Client: The target is the secretion system C-terminal sorting domain-containing protein from Aequorivita, possibly just one domain of it.

Target: MADLAGVNDNALANFSLSPNPASGRVNINTTVAGEKHVVVYDVLGKQVINTTVAGNELNISSLKAGVYMVSVTQNKVSATKKLIVQ

Starting nanobody, numbered sequentially: QVQLVESGGGVVQAGGSLRLSCAASGSTSNIFTMAWYRQAPGNVRRLVAAILTSDGRTNYEDSVRGRFTISRDNAENTVSLQMNSLKPEDTAIYYCNVNFFSADGDDVYPSWGQGTQVTVSS

Consultant: Every structure and every gain, loss or tie described here is computed rather than measured.

Client: The first round is Y109F, in the binder's CDR3, where Tyr109 has no steady target contact. What happens?

Consultant: The calculation is indifferent, so the starting design stays. Phe109 only grazes the target's Asn10, and the missing hydroxyl apparently matters little.

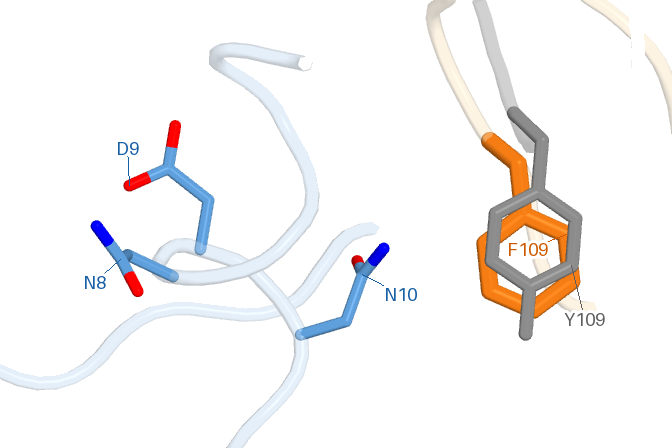
Y109F near target Asn8, Asp9 and Asn10, with the old side chain gray, the new one orange and the target's residues blue. These views use one predicted model apiece and draw its polar contacts as dashes; a bond that most other predictions lack is treated as absent in the text.

Client: What about N59S with D106E? Asn59 in CDR2 rests against target Leu44, and Asp106 in CDR3 pairs backbones with target Lys82.

Consultant: The pair is favored and carried forward. Both contacts persist, and Glu106 adds a salt bridge to target Lys81. Its longer reach may help, though neither replacement can be credited alone.

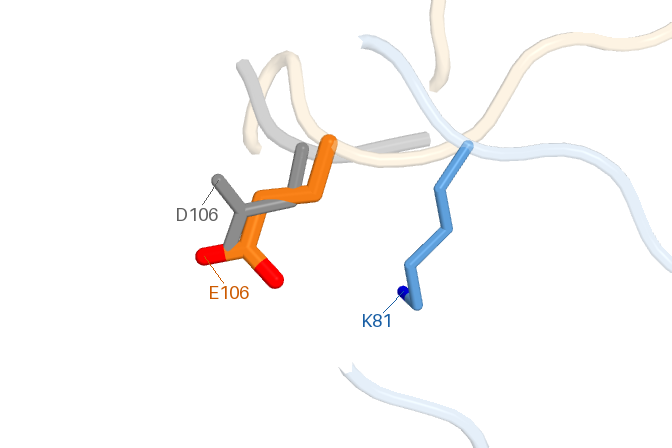
D106E beside target Lys81.

Client: And V108N? Val108 in CDR3 lies against the target's Met69, Thr80, Lys81 and Lys82, and shares a backbone hydrogen bond with Thr80.

Consultant: The calculation strongly disfavors it and finds no reliable binding arrangement. A polar amide probably suits this spot poorly compared with valine, which is hydrophobic and inclined to form strands.

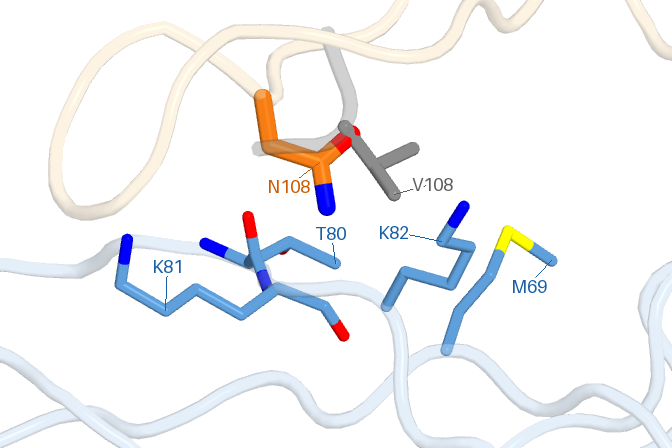
V108N, laid onto the earlier pose, with target Met69, Thr80, Lys81 and Lys82.

Client: Gly105 in CDR3 hydrogen-bonds through its backbone to target Lys82. How does G105V fare?

Consultant: It is heavily disfavored, and the binder cannot be placed with confidence. The loop may need a backbone shape that glycine adopts easily and branched valine resists.

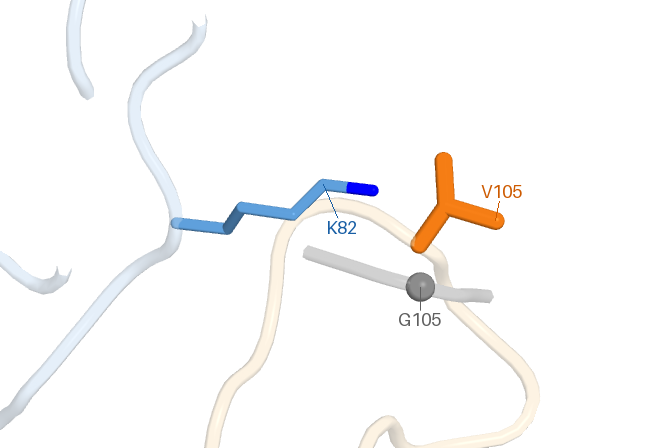
G105V beside target Lys82.

Client: Asp107 in CDR3 forms a salt bridge with target Lys81. What does D107F do?

Consultant: This round is strongly disfavored, with no dependable model of the complex. Phenylalanine offers the lysine no polar partner and may be too bulky.

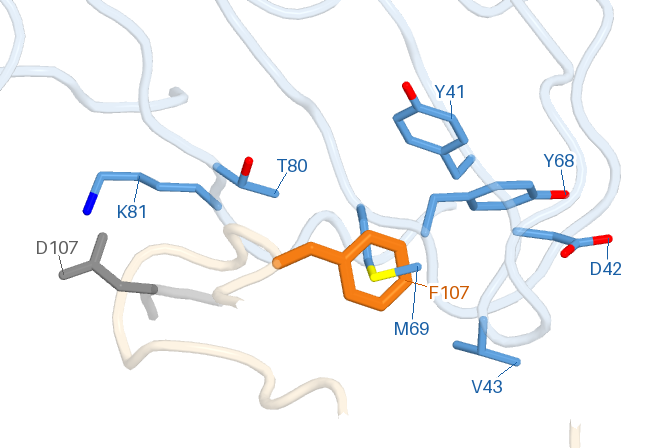
D107F, laid onto the earlier pose, among target Tyr41, Asp42, Val43, Tyr68, Met69, Thr80 and Lys81.

Client: And D107T, replacing that same salt-bridging aspartate?

Consultant: The calculation favors it, and it joins the best design so far. Thr107 hydrogen-bonds to target Lys81, so a charge appears unnecessary here. Threonine may combine a small polar side chain with a strand preference that suits its backbone-paired neighbors.

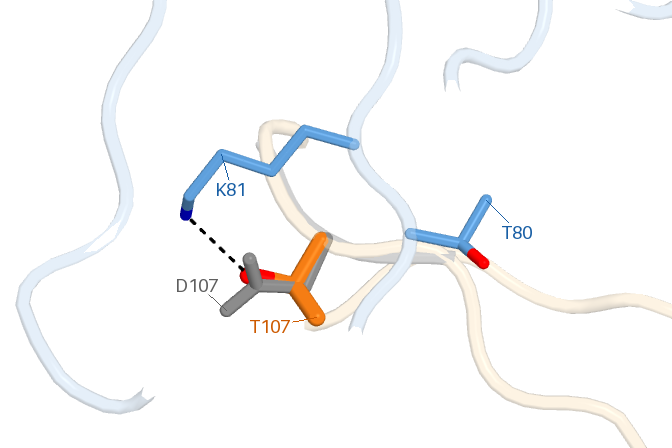
D107T beside target Thr80 and Lys81.

Client: Next come I51F and S59D in CDR2. Ile51 just brushes target Leu44, while Ser59 sits against it.

Consultant: Together they are disfavored and set aside. Phe51 still only brushes Leu44, and Asp59 gains a salt bridge to target Lys46. However, binder Leu47 loses its packing with target Gly45, and binder Leu52 with Leu44. That loss may outweigh the charge pair, though either replacement could be responsible.

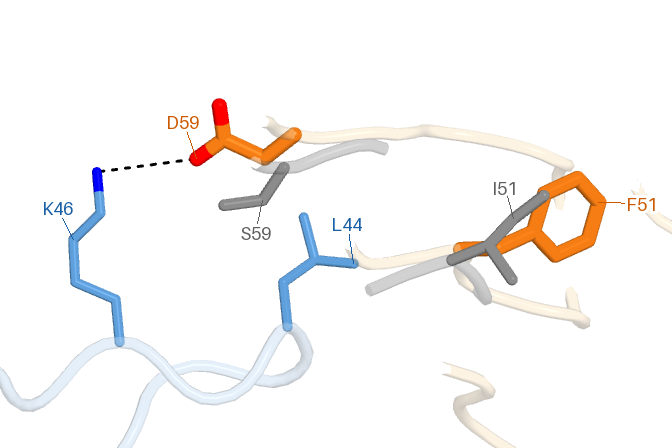
S59D and I51F with target Leu44 and Lys46.

Client: What of L52R with V108Q? Leu52 in CDR2 covers target Val43 and Leu44, while Val108 contacts target Met69 and Thr80, including the backbone bond.

Consultant: The combination is sharply disfavored, leaving the binder's position uncertain. Both replacements put polar groups against hydrophobic surface, a plausible cost that cannot be divided between them.

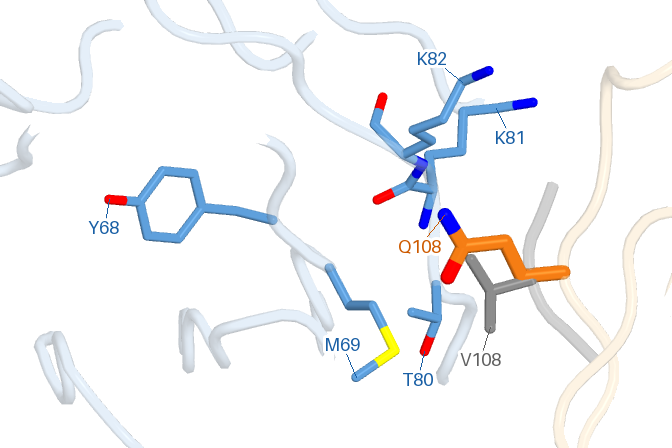
V108Q, laid onto the earlier pose, with target Tyr68, Met69, Thr80, Lys81 and Lys82.

Client: Thr33 in CDR1 makes only glancing contact with target Val43. How about T33D?

Consultant: The calculation disfavors it by a wide margin, and no convincing complex emerges. A carboxylate beside this hydrophobic loop would probably shed water without finding a partner.

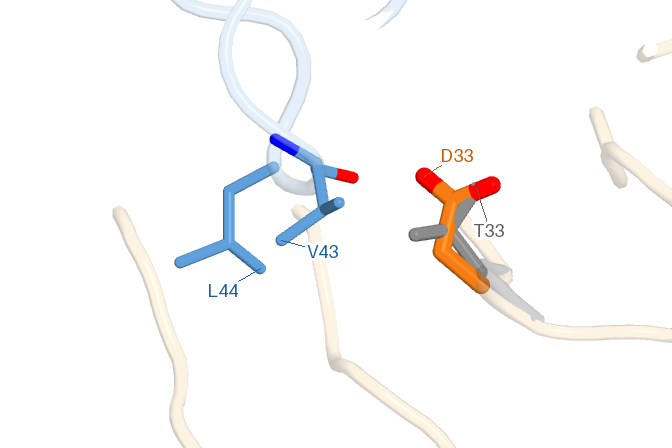
T33D, laid onto the earlier pose, near target Val43 and Leu44.

Client: Phe101 in CDR3 leans on target Lys82. What comes of F101Y?

Consultant: It is favored and kept. Tyr101 leans on the same lysine. The ring presumably covers the lysine's carbon chain while the hydroxyl suits its polar surroundings, but no new contact explains the gain.

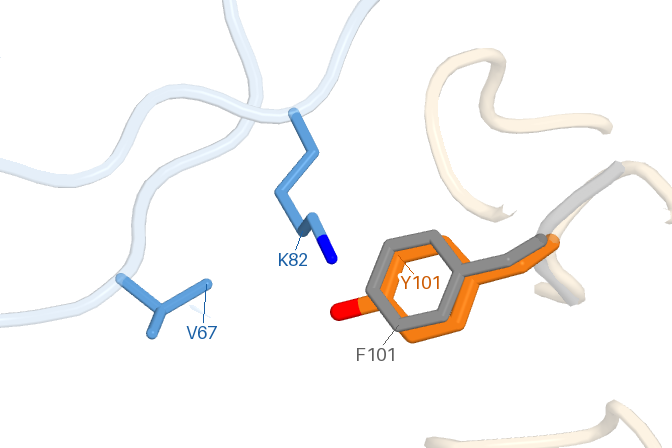
F101Y with target Val67 and Lys82.

Client: And P110S, where the CDR3 proline has no lasting contact with the target?

Consultant: Serine is favored and carried forward. It has no steady contact either, but elsewhere binder Phe32 gains packing with target Val43, binder Thr33 hydrogen-bonds to that valine's backbone, and binder Asn99 meets target Met69. Removing proline's constraint may let the loops settle better.

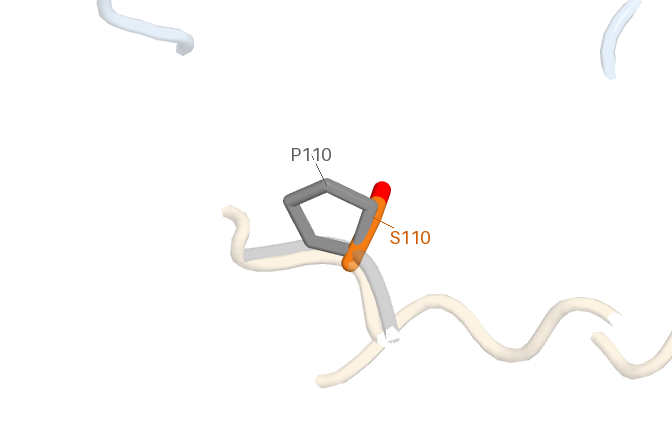
P110S, with no target residue close enough to draw.

Client: Phe32 in CDR1 nestles against target Val43 and Met69. What does F32Y bring?

Consultant: The calculation strongly disfavors it. Tyr32 keeps only Met69, which binder Tyr101 now also touches, and the recently gained contacts of binder Thr33 and Asn99 disappear. This hydrophobic spot seems to accommodate the extra hydroxyl badly.

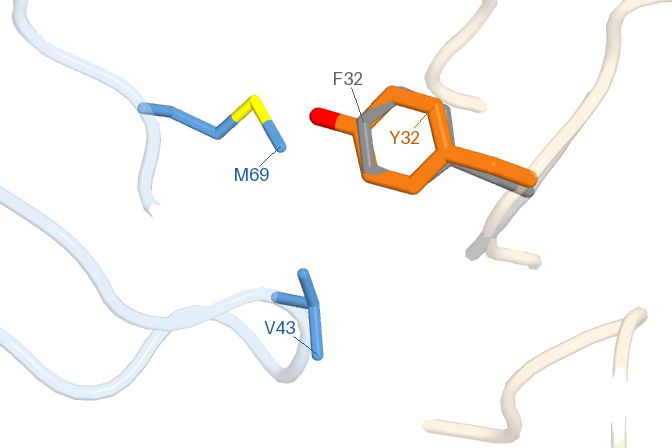
F32Y with target Val43 and Met69.

Client: Consider Y101L with T107D. Tyr101 rests on target Lys82, and Thr107 hydrogen-bonds to target Lys81.

Consultant: This pairing is disfavored, so neither is kept. Leu101 still meets Lys82, binder Val108 now does too, and Asp107 restores the salt bridge to Lys81. Aspartate's earlier loss to threonine fits the result, but removing the ring may also contribute.

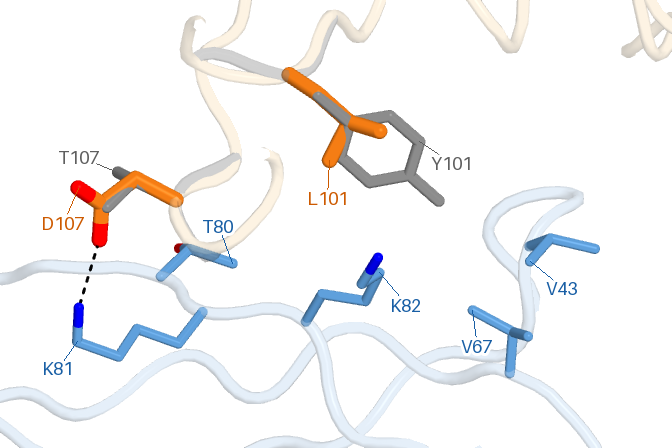
T107D and Y101L with target Val43, Val67, Thr80, Lys81 and Lys82.

Client: How does Y101D fare, again replacing the ring on target Lys82?

Consultant: It is heavily disfavored. Asp101 forms a salt bridge with Lys82, but binder Gly105 loses its hydrogen bond there. Binder Phe32 picks up Lys82, and binder Thr107 and Val108 reach target Asn10. The interface appears to shift, suggesting that a charge is a poor substitute for the ring.

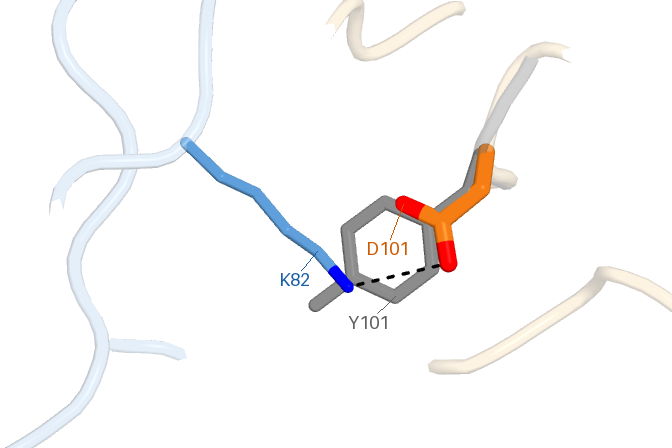
Y101D beside target Lys82, with the old binder laid onto the new pose.

Client: What about F32L, given Phe32's packing with target Val43 and Met69?

Consultant: Leucine is strongly disfavored. It hardly reaches either residue, binder Thr33 loses its hydrogen bond, and binder Leu52 parts from target Leu44. Being hydrophobic seems insufficient without the ring's size and shape.

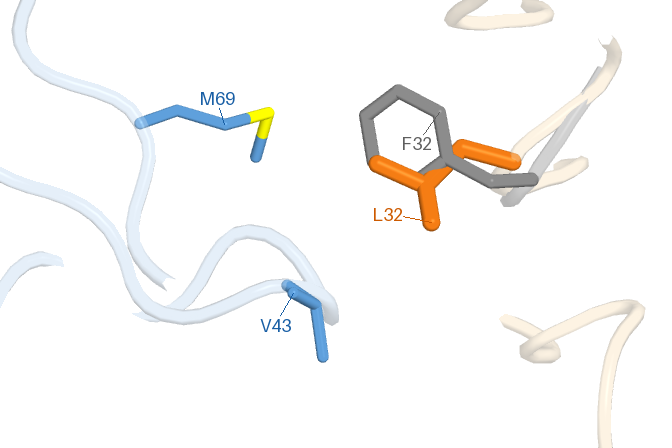
F32L with target Val43 and Met69.

Client: And F32M with V108F? Both original residues contact target Met69, with Phe32 also on target Val43 and Val108 on target Thr80.

Consultant: The calculation disfavors them by a large margin and yields no trustworthy arrangement. Losing the ring at 32 or crowding 108 could each explain it.

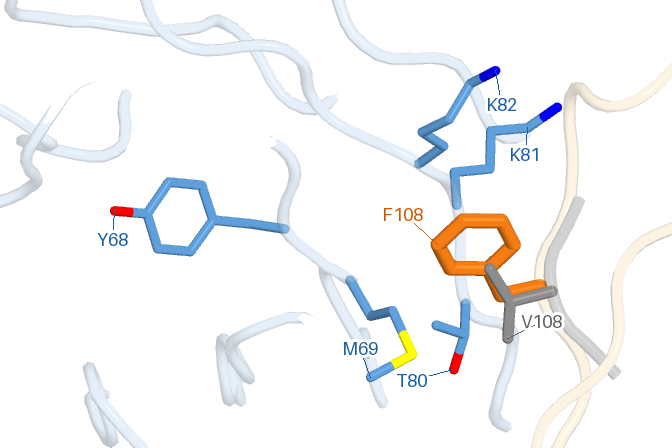
V108F with target Tyr68, Met69, Thr80, Lys81 and Lys82.

Client: Now F32L with L52I. Phe32 contacts target Val43 and Met69, and Leu52 contacts target Val43 and Leu44.

Consultant: These are sharply disfavored, and the docking is uncertain. F32L alone already carries a large penalty, so this says little about isoleucine.

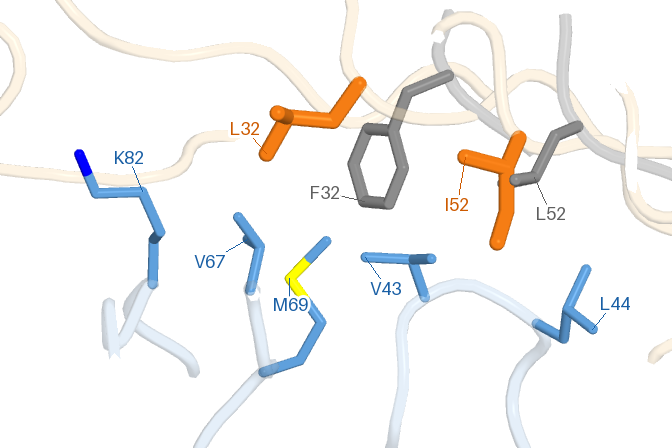
L52I and F32L with target Val43, Leu44, Val67, Met69 and Lys82.

Client: What happens with F32H and G105R? Phe32 sits on that same hydrophobic pair, and Gly105's backbone bonds to target Lys82.

Consultant: The calculation strongly disfavors this round, with no credible placement of the binder. Histidine makes the ring smaller and polar, while arginine removes glycine's freedom and brings positive charge near a lysine. Either could be the cause.

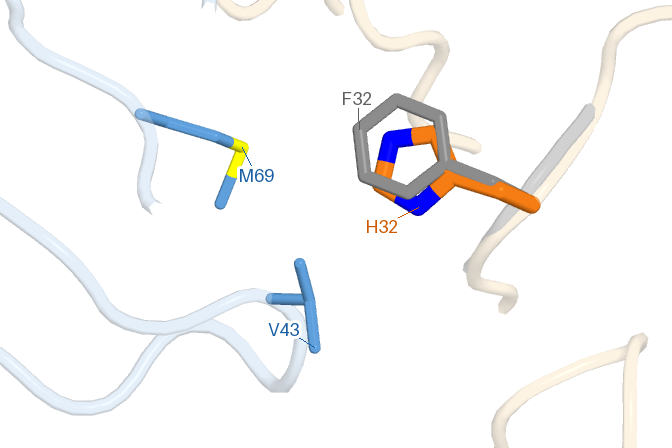
F32H, laid onto the earlier pose, with target Val43 and Met69.

Client: Which design comes out best overall?

Consultant: The one carrying N59S, F101Y, D106E, D107T and P110S. The calculation greatly favors it over the start, and its predicted interface is confident.

Final sequence: QVQLVESGGGVVQAGGSLRLSCAASGSTSNIFTMAWYRQAPGNVRRLVAAILTSDGRTSYEDSVRGRFTISRDNAENTVSLQMNSLKPEDTAIYYCNVNFYSADGETVYSSWGQGTQVTVSS

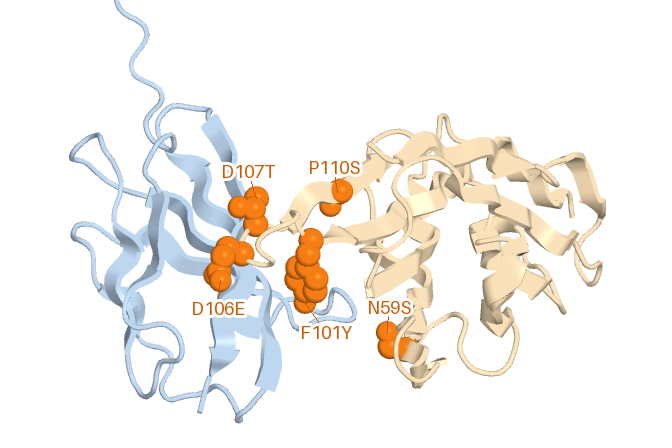
The final complex, with the target pale blue, the binder pale orange and the side chains that differ from the start as orange spheres.

Client: So what does this target want from a binder?

Consultant: The predictions favor hydrophobic cover for the target's Val43, Leu44 and Met69. Binder Phe32 spans Val43 and Met69, and neither tyrosine nor leucine substitutes well. Binder Ala50, Leu52 and Arg57 gather around Leu44, with framework Leu47 on target Gly45, while binder Thr33 bonds to Val43's backbone.

They also favor CDR3 pairing with the target's strand from Thr80 to Lys82. In the binder, that means an aromatic ring at 101, preferably tyrosine, flexible glycine at 105, small polar threonine at 107 and compact hydrophobic valine at 108. Serine beats proline at 110, and Glu106 is supported only together with Ser59.

The things to avoid are negative charge at binder position 33, bulk at 105 or 107, a polar amide at 108, and salt bridges to the target's lysines that come at the expense of packing or backbone hydrogen bonds.